User: The target is the retrotransposon gag domain-containing protein from Austropuccinia psidii MF-1.

Target sequence: MSYSEKEALKQLPEASNWPKFSGSGEYDHMELIDYIDGLFIDVPSIPDYWITARLNTAFKGHASIWFTERKKFHGRRNWPWWKIQIFQKYSNGTWIYQKTMSFENAKYSVEKDP

Starting nanobody, numbered sequentially: QVKLEESGGGLVQAGGSLRLSCAASGSTISDYTMGWFRQAPGKEREFVADIRPSGGFTYYADSVKGRFTIYRDNYKNTVYLQMNSLKPEDTAVYYCNALGRDGLEEYWGQGTQVTVSS

The two are predicted to dock like this:
């Protein structure tokens, strides 16, 4: 790990403070994905293994069970691989419908504000 | 395009050792996360070990930690799995895997049989 990488990592929030999601009820796994992608934008020198070694902290409830089992069968992989896995698992028809309705509702709320 | 060929499998007594080799062609492995997976009859394929493209950072399944060692030789374009203290539970077809940095590009070998007799 280079000197510049070590200094950059000191600026990162602790993984315990990352957005979490459970995968049940109302959830937004894209909030987590966008947050981590944003870390790479803010600190381009983040080693991928720094992310994947800490990724378990981002999951609660049923999502934690899913992540643990998937890691058992596939290993740590890399962040781009996990991003695809999370998206495919949690971007189902119900979630897409709920996000569509939430967007339409927010639009109507803004239009109706005094 | 990467082609992976495993070798070194065979029959061994419990407590014995084997070294698996995975020779790659078509591209250098230096940019890939190289790994070993295994599949016993009637079970899902499971992760065994991997090694990162640079820095040589490794990760092991709990069931093999301390007994198996993964390493690579970029000059020979080959990844190895040294398996020590083998148990009958290690009996499986072992597959070599290469995962690209984009998380999409992935290649598998054809597998090599390891059989551990009691």

Advisor: All structures and outcomes here come from computational prediction, and none has been measured.

User: What does mutating the binder's glycine 103 to asparagine in CDR3 do?

Advisor: It gives a large predicted loss. Gly103 lies lightly against the target's Asn78, Pro80, Trp81 and Ile84, and with asparagine no reliable pose emerges. The loop may need glycine's small size or flexibility.

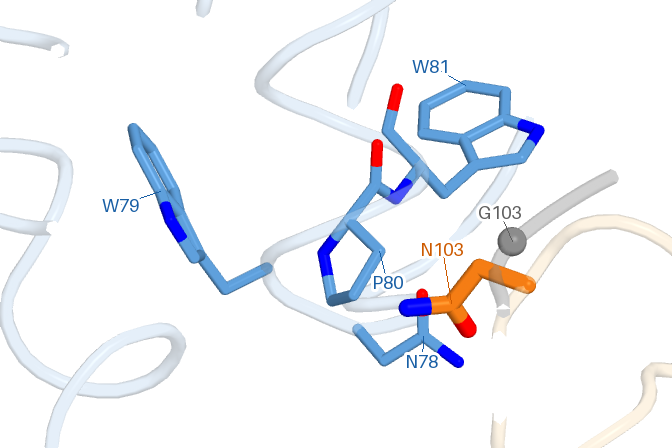
Glycine 103 to asparagine, overlaid on the earlier pose near target Asn78, Pro80 and Trp81, with the old side chain gray, the new orange and the target blue. Throughout, dashed lines are the polar contacts of just the one model drawn; only those that persist from model to model count as bonds in the text.

User: And glycine 100 to threonine, also in CDR3?

Advisor: Predicted binding is greatly reduced. Gly100 hydrogen-bonds through its backbone to the target's Asn78, whereas the mutant cannot be placed with confidence. Threonine branches close to the backbone, which might distort the loop.

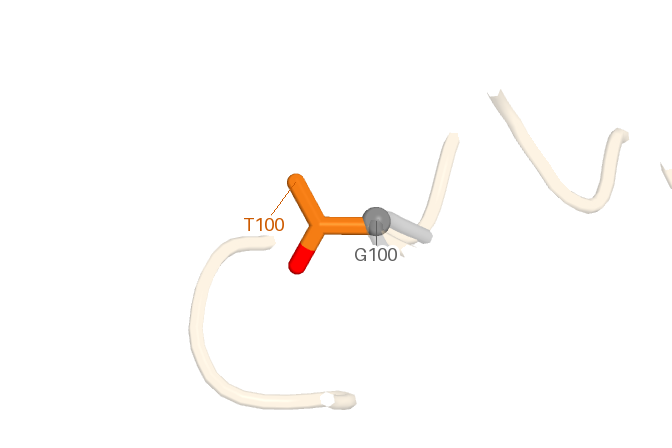
Glycine 100 to threonine, overlaid on the earlier pose, with no target residue close enough to draw.

User: What about tyrosine 59 to glutamate, asparagine 97 to tryptophan and glutamate 106 to glutamine together?

Advisor: That design is far inferior by the score, and its pose is uncertain. Originally, Tyr59 in CDR2 rests on the target's Lys71, Gly75 and Arg76, while CDR3 holds the target's Arg77 through Asn97's hydrogen bond and Glu106's salt bridge. Any of these mutations could be responsible.

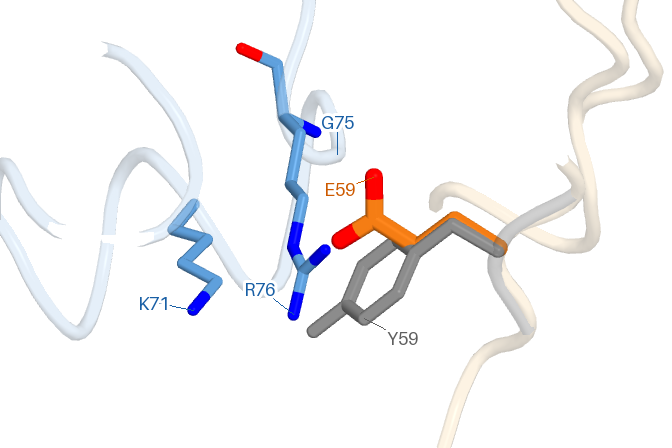
Tyrosine 59 to glutamate, overlaid on the earlier pose beside target Lys71, Gly75 and Arg76.

User: How does arginine 52 to serine in CDR2 fare?

Advisor: It is predicted to bind better and becomes the best design so far. Arg52 hydrogen-bonds to the target's Thr52 and the Arg77 backbone, while serine makes no lasting contact. The binder's Phe47 also loses its backbone bond to target Phe73, but Asp50 gains a hydrogen bond to the target's Arg76 backbone. Removing a bulky positive residue probably suits this arginine-rich loop.

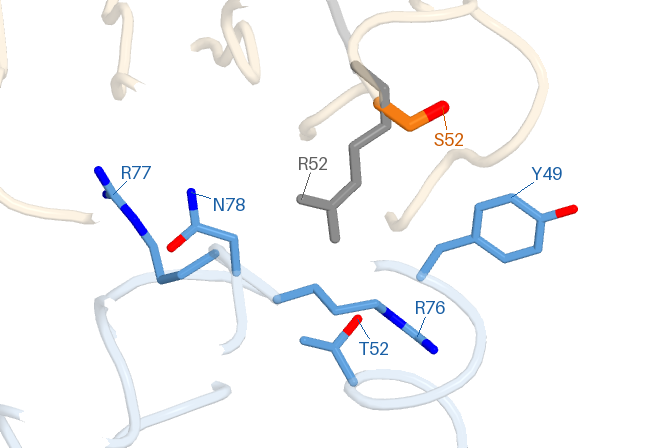
Arginine 52 to serine, with target Tyr49, Thr52, Arg76 and Arg77.

User: Keeping Ser52, what does aspartate 102 to glutamate do?

Advisor: Predicted binding is essentially unchanged, so Asp102 stays. This CDR3 residue grazes the target's Pro80 and Ile84, and glutamate grazes only Pro80. New packing of binder Thr33 on target Arg77 and binder Leu99 on target Asn78 brings no evident benefit.

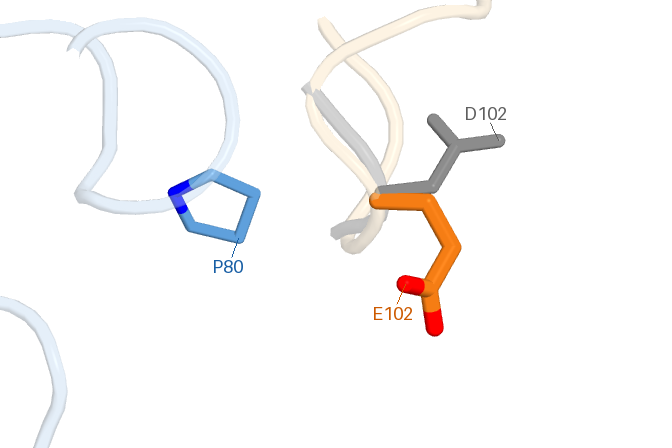
Aspartate 102 to glutamate beside target Pro80.

User: Suppose CDR3 takes glycine 100 to valine, aspartate 102 to tyrosine and leucine 104 to glycine?

Advisor: The combination is computed to be highly unfavorable. Val100 keeps the backbone bond to target Asn78 and Tyr102 settles on target Pro80, but Gly104 gives up leucine's hydrophobic contact with target Ile84. The binder shifts, and its Asp50, Tyr59 and Leu99 lose contacts with the target's Arg76, Gly75 and Trp81, respectively.

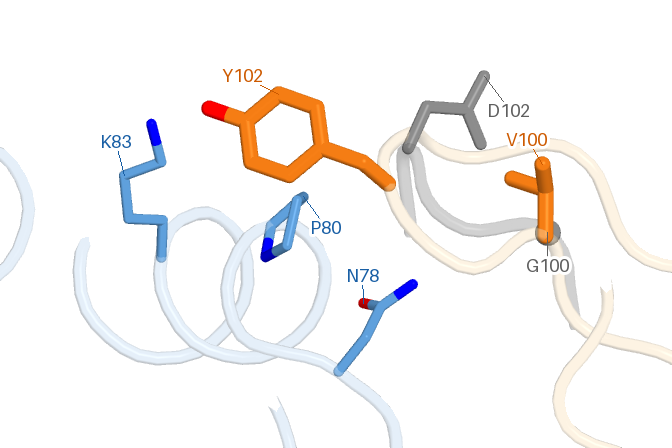
Aspartate 102 to tyrosine and glycine 100 to valine, with target Asn78, Pro80 and Lys83.

User: And phenylalanine 57 to arginine, tyrosine 59 to leucine and asparagine 97 to aspartate?

Advisor: A large predicted loss follows, with no dependable pose. The mutations replace Phe57, which lies against the target's Tyr49, Ala53 and Arg76, along with Tyr59's ring and Arg77's partner Asn97. Losing aromatic packing and adding positive charge near Arg76 are plausible causes, though neither is isolated.

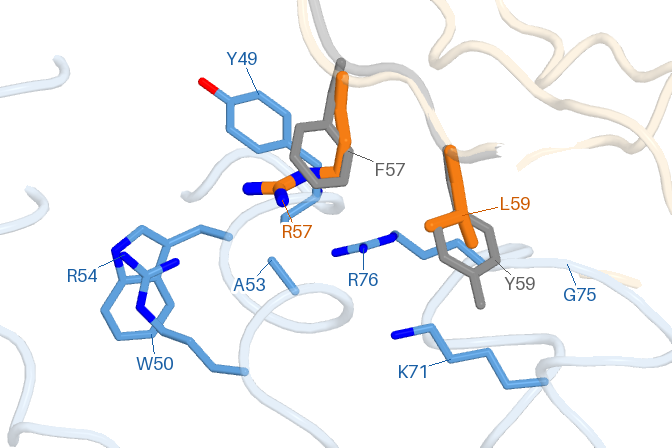
Tyrosine 59 to leucine and phenylalanine 57 to arginine, overlaid on the earlier pose near target Tyr49, Ala53, Lys71 and Arg76.

User: What happens with aspartate 50 to tryptophan in CDR2?

Advisor: It is predicted to bind much worse. Asp50 hydrogen-bonds to the target's Arg76 backbone, and the mutant finds no convincing placement. A large, neutral ring probably fits poorly where a small acid meets this positive loop.

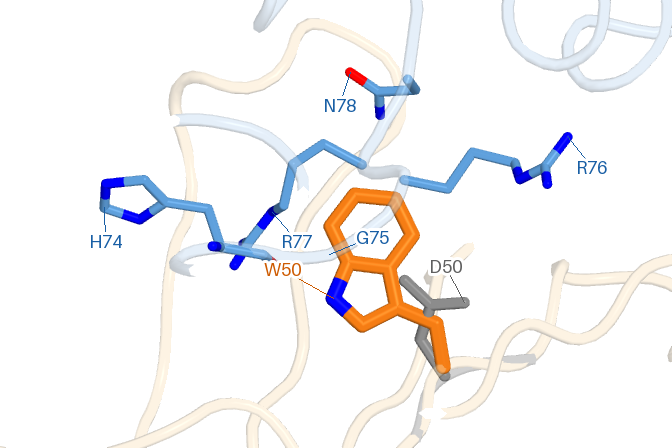
Aspartate 50 to tryptophan, overlaid on the earlier pose beside target Gly75, Arg76 and Arg77.

User: How about tyrosine 59 to threonine, leucine 99 to alanine and glycine 100 to histidine?

Advisor: Predicted binding is sharply reduced. Thr59 hydrogen-bonds to target Arg76 but abandons Lys71 and Gly75. Leu99 in CDR3 covers target Arg77 and Trp81, whereas alanine only brushes Arg77. The backbone bond to target Asn78 passes from binder position 100 to Arg101, and the binder's Asp50 and Asn97 lose their hydrogen bonds. The smaller side chains may leave the interface underpacked.

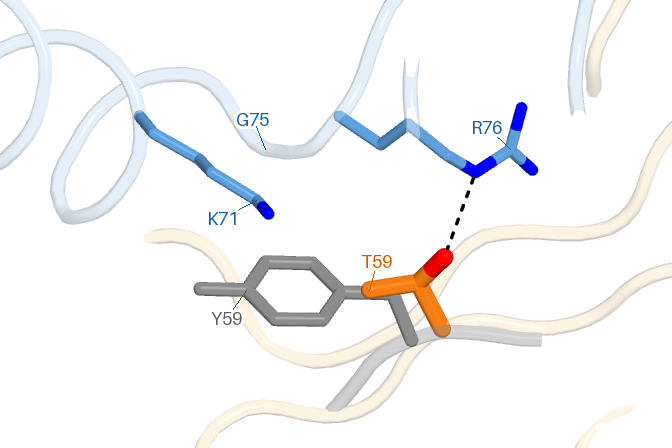
Tyrosine 59 to threonine, with target Lys71, Gly75 and Arg76.

User: What of glycine 56 to aspartate, phenylalanine 57 to tyrosine and glycine 100 to tyrosine?

Advisor: Together they give a predicted gain, making this the best design so far. In CDR2, Asp56 lightly touches target Tyr49, where glycine made no stable contact, and Tyr57 preserves phenylalanine's packing. Tyr100 retains the backbone bond to target Asn78, so that position need not be glycine. These similar contacts do not explain the gain or show which mutation matters.

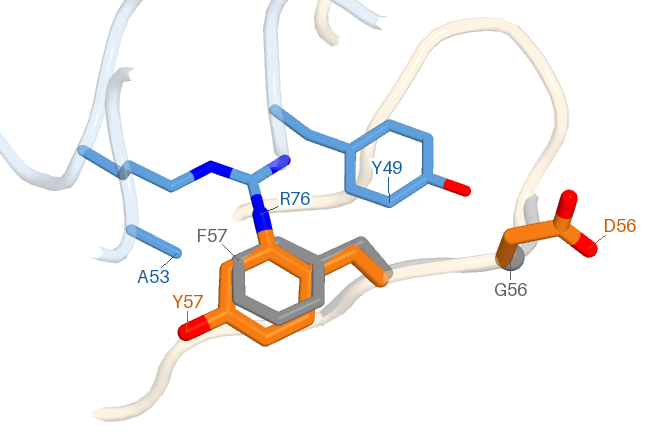
Phenylalanine 57 to tyrosine and glycine 56 to aspartate, with target Tyr49, Ala53 and Arg76.

User: From that design, what does serine 52 to tyrosine do?

Advisor: It is about level by the score, so serine stays. Ser52 now rests on target Tyr49. Tyrosine adds packing on the target's Asp48 and Arg76 and hydrogen bonds to Asp48, Thr52 and the Arg77 backbone, while the binder's Asp50 gains a salt bridge to Arg76. The extra contacts bring no predicted advantage, but they suggest that arginine's drawback here is charge more than size.

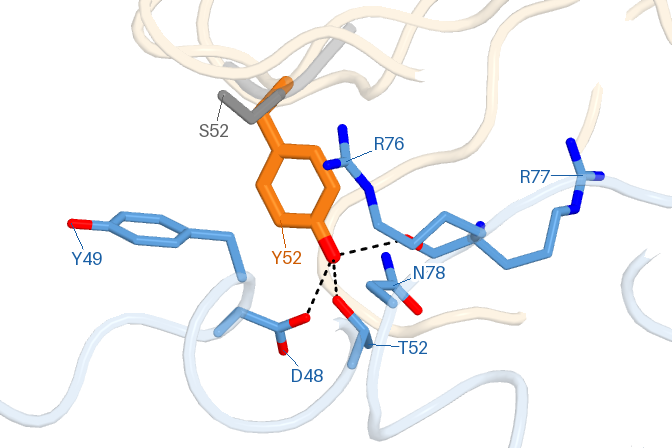
Serine 52 to tyrosine, with target Asp48, Tyr49, Thr52, Arg76 and Arg77.

User: And leucine 99 to tryptophan?

Advisor: This mutation is computed to be unfavorable. Tryptophan stays on target Arg77 but trades Trp81 for Asn78. The binder's framework gains contacts with target Phe73, Asp50 swaps its bond to the Arg76 backbone for a salt bridge, and Tyr59 leaves target Gly75. Leucine seems the better shape for reaching Trp81.

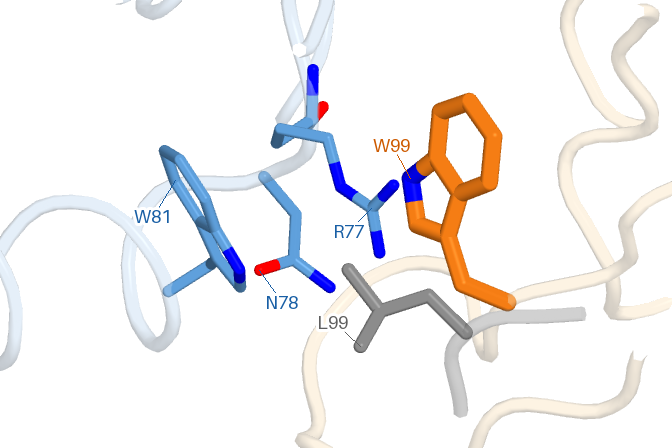
Leucine 99 to tryptophan, with target Arg77, Asn78 and Trp81.

User: What does threonine 33 to glutamate in CDR1 do?

Advisor: Predicted binding is improved, and this is now the best design so far. Threonine only skims the target's Arg77 and Asn78, while glutamate packs against both and forms a salt bridge with Arg76. The binder's Asp50 also pairs with Arg76, and Asp56 hydrogen-bonds to the target's Met1 backbone. The attraction apparently outweighs Glu33's closeness to the like-charged target Asp48.

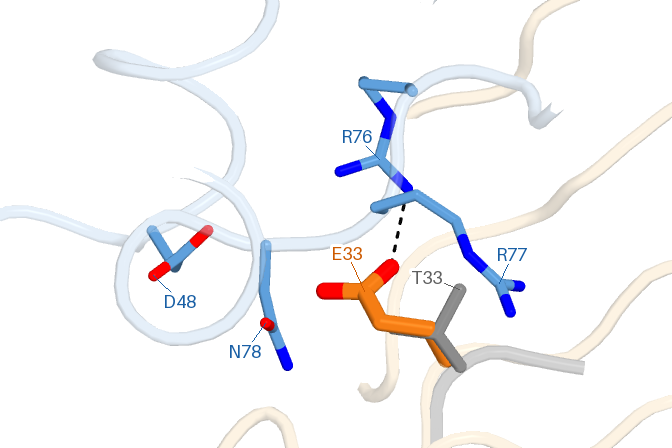
Threonine 33 to glutamate, with target Asp48, Arg76, Arg77 and Asn78.

User: With Glu33 in place, how do aspartate 50 to asparagine, asparagine 97 to leucine and leucine 99 to glutamate fare?

Advisor: They are predicted to bind far worse, leaving no trustworthy pose. The design drops a charge paired with target Arg76, a polar partner for Arg77 and a hydrophobic contact with Trp81. Their separate costs are unknown.

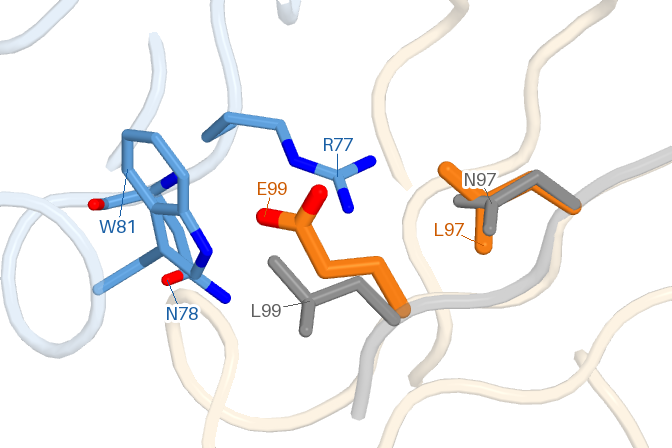
Leucine 99 to glutamate and asparagine 97 to leucine, overlaid on the earlier pose near target Arg77, Asn78 and Trp81.

User: What about glycine 103 to tyrosine?

Advisor: It is inferior by the score. Tyr103 makes a backbone hydrogen bond to target Asn78 in place of glycine's light contacts. Despite some new packing elsewhere, the binder's Glu33 comes off target Arg77 and Asn78. As with asparagine, a side chain here may disturb the loop's fit.

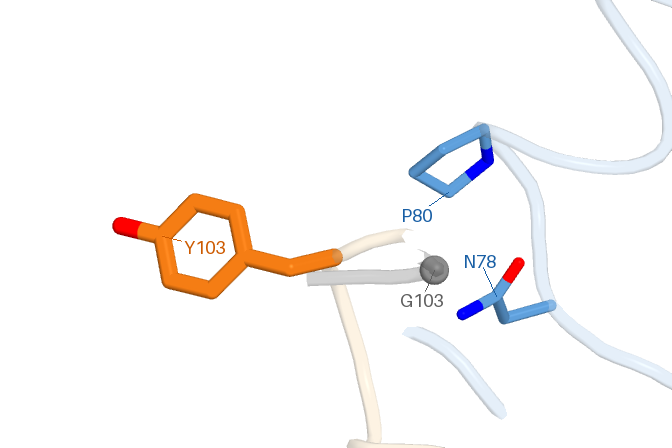
Glycine 103 to tyrosine near target Asn78 and Pro80, with the old binder overlaid on the new pose.

User: And aspartate 50 to threonine?

Advisor: The result is a predicted loss. Threonine keeps neither the hydrogen bond nor the salt bridge to target Arg76, and the binder's Glu33 switches its salt bridge from Arg76 to Arg77. Since both threonine and tryptophan fall short, the acidic group probably matters.

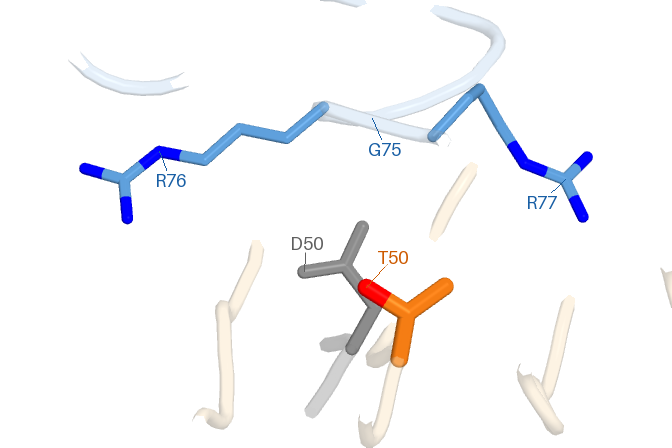
Aspartate 50 to threonine, with target Gly75, Arg76 and Arg77.

User: How does glutamate 33 to tyrosine compare?

Advisor: Predicted binding is reduced. Tyrosine packs on target Asn78 but lacks the Arg76 salt bridge and the Arg77 contact. The binder's Ser52 and Asp56 also leave target Tyr49, and Asp56 releases Met1. A new backbone bond from binder Arg101 to Asn78 apparently cannot compensate.

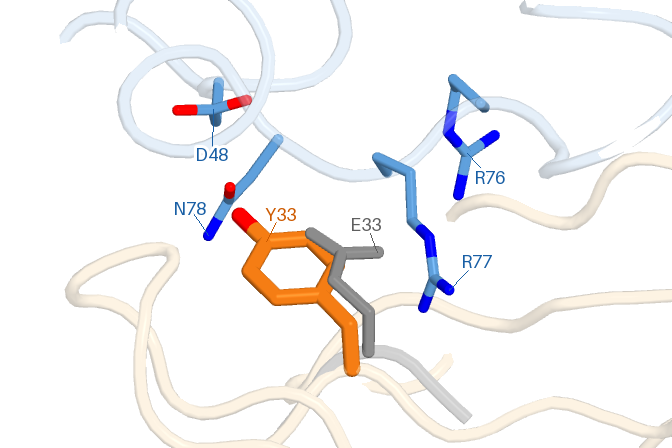
Glutamate 33 to tyrosine, with target Asp48, Arg76, Arg77 and Asn78.

User: And glutamate 33 to leucine?

Advisor: That is computed to be strongly unfavorable. Leucine lies against target Tyr49 instead of the arginine loop, and the binder moves. Its Asp50 loses the bond to the Arg76 backbone, and Asp56 and Tyr57 slip off Tyr49. Glutamate's charge likely helps hold the pose.

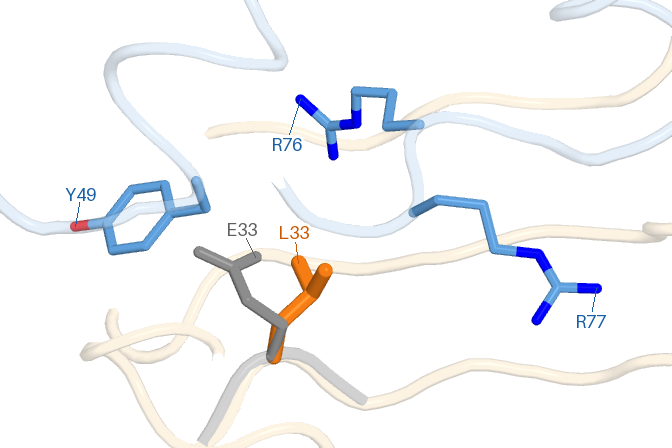
Glutamate 33 to leucine near target Tyr49, Arg76 and Arg77, with the old binder overlaid on the new pose.

User: Which design is best overall?

Advisor: The one carrying Glu33, Ser52, Asp56, Tyr57 and Tyr100. It is predicted to bind far better than the start, with a confidently modelled interface.

Its sequence: QVKLEESGGGLVQAGGSLRLSCAASGSTISDYEMGWFRQAPGKEREFVADISPSGDYTYYADSVKGRFTIYRDNYKNTVYLQMNSLKPEDTAVYYCNALYRDGLEEYWGQGTQVTVSS

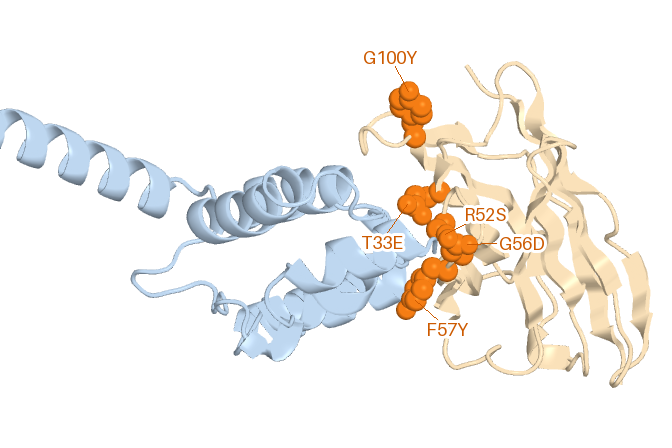
The final complex, with the target pale blue, the binder pale orange and side chains that differ from the start as orange spheres.

User: What does this target want from a binder?

Advisor: The predictions favor acidic and polar partners for its arginine loop: binder Glu33 and Asp50 for target Arg76, and Asn97 and Glu106 for Arg77, although the latter pair is only ever changed alongside other mutations.

Around that center, the favored design has aromatic packing, with binder Tyr57 on target Tyr49 and Ala53, Tyr59 on Lys71 and Gly75, and framework Phe37 and Phe47 on His74. In CDR3, Leu99 meets target Trp81, Leu104 meets Ile84, and the backbone at position 100 bonds to Asn78. Binder position 52 accepts neutral serine or tyrosine, and position 103 does best as glycine.

The predictions disfavor arginine at binder position 52, tryptophan at 99, threonine at 100, and neutral replacements for the acids at 33 and 50.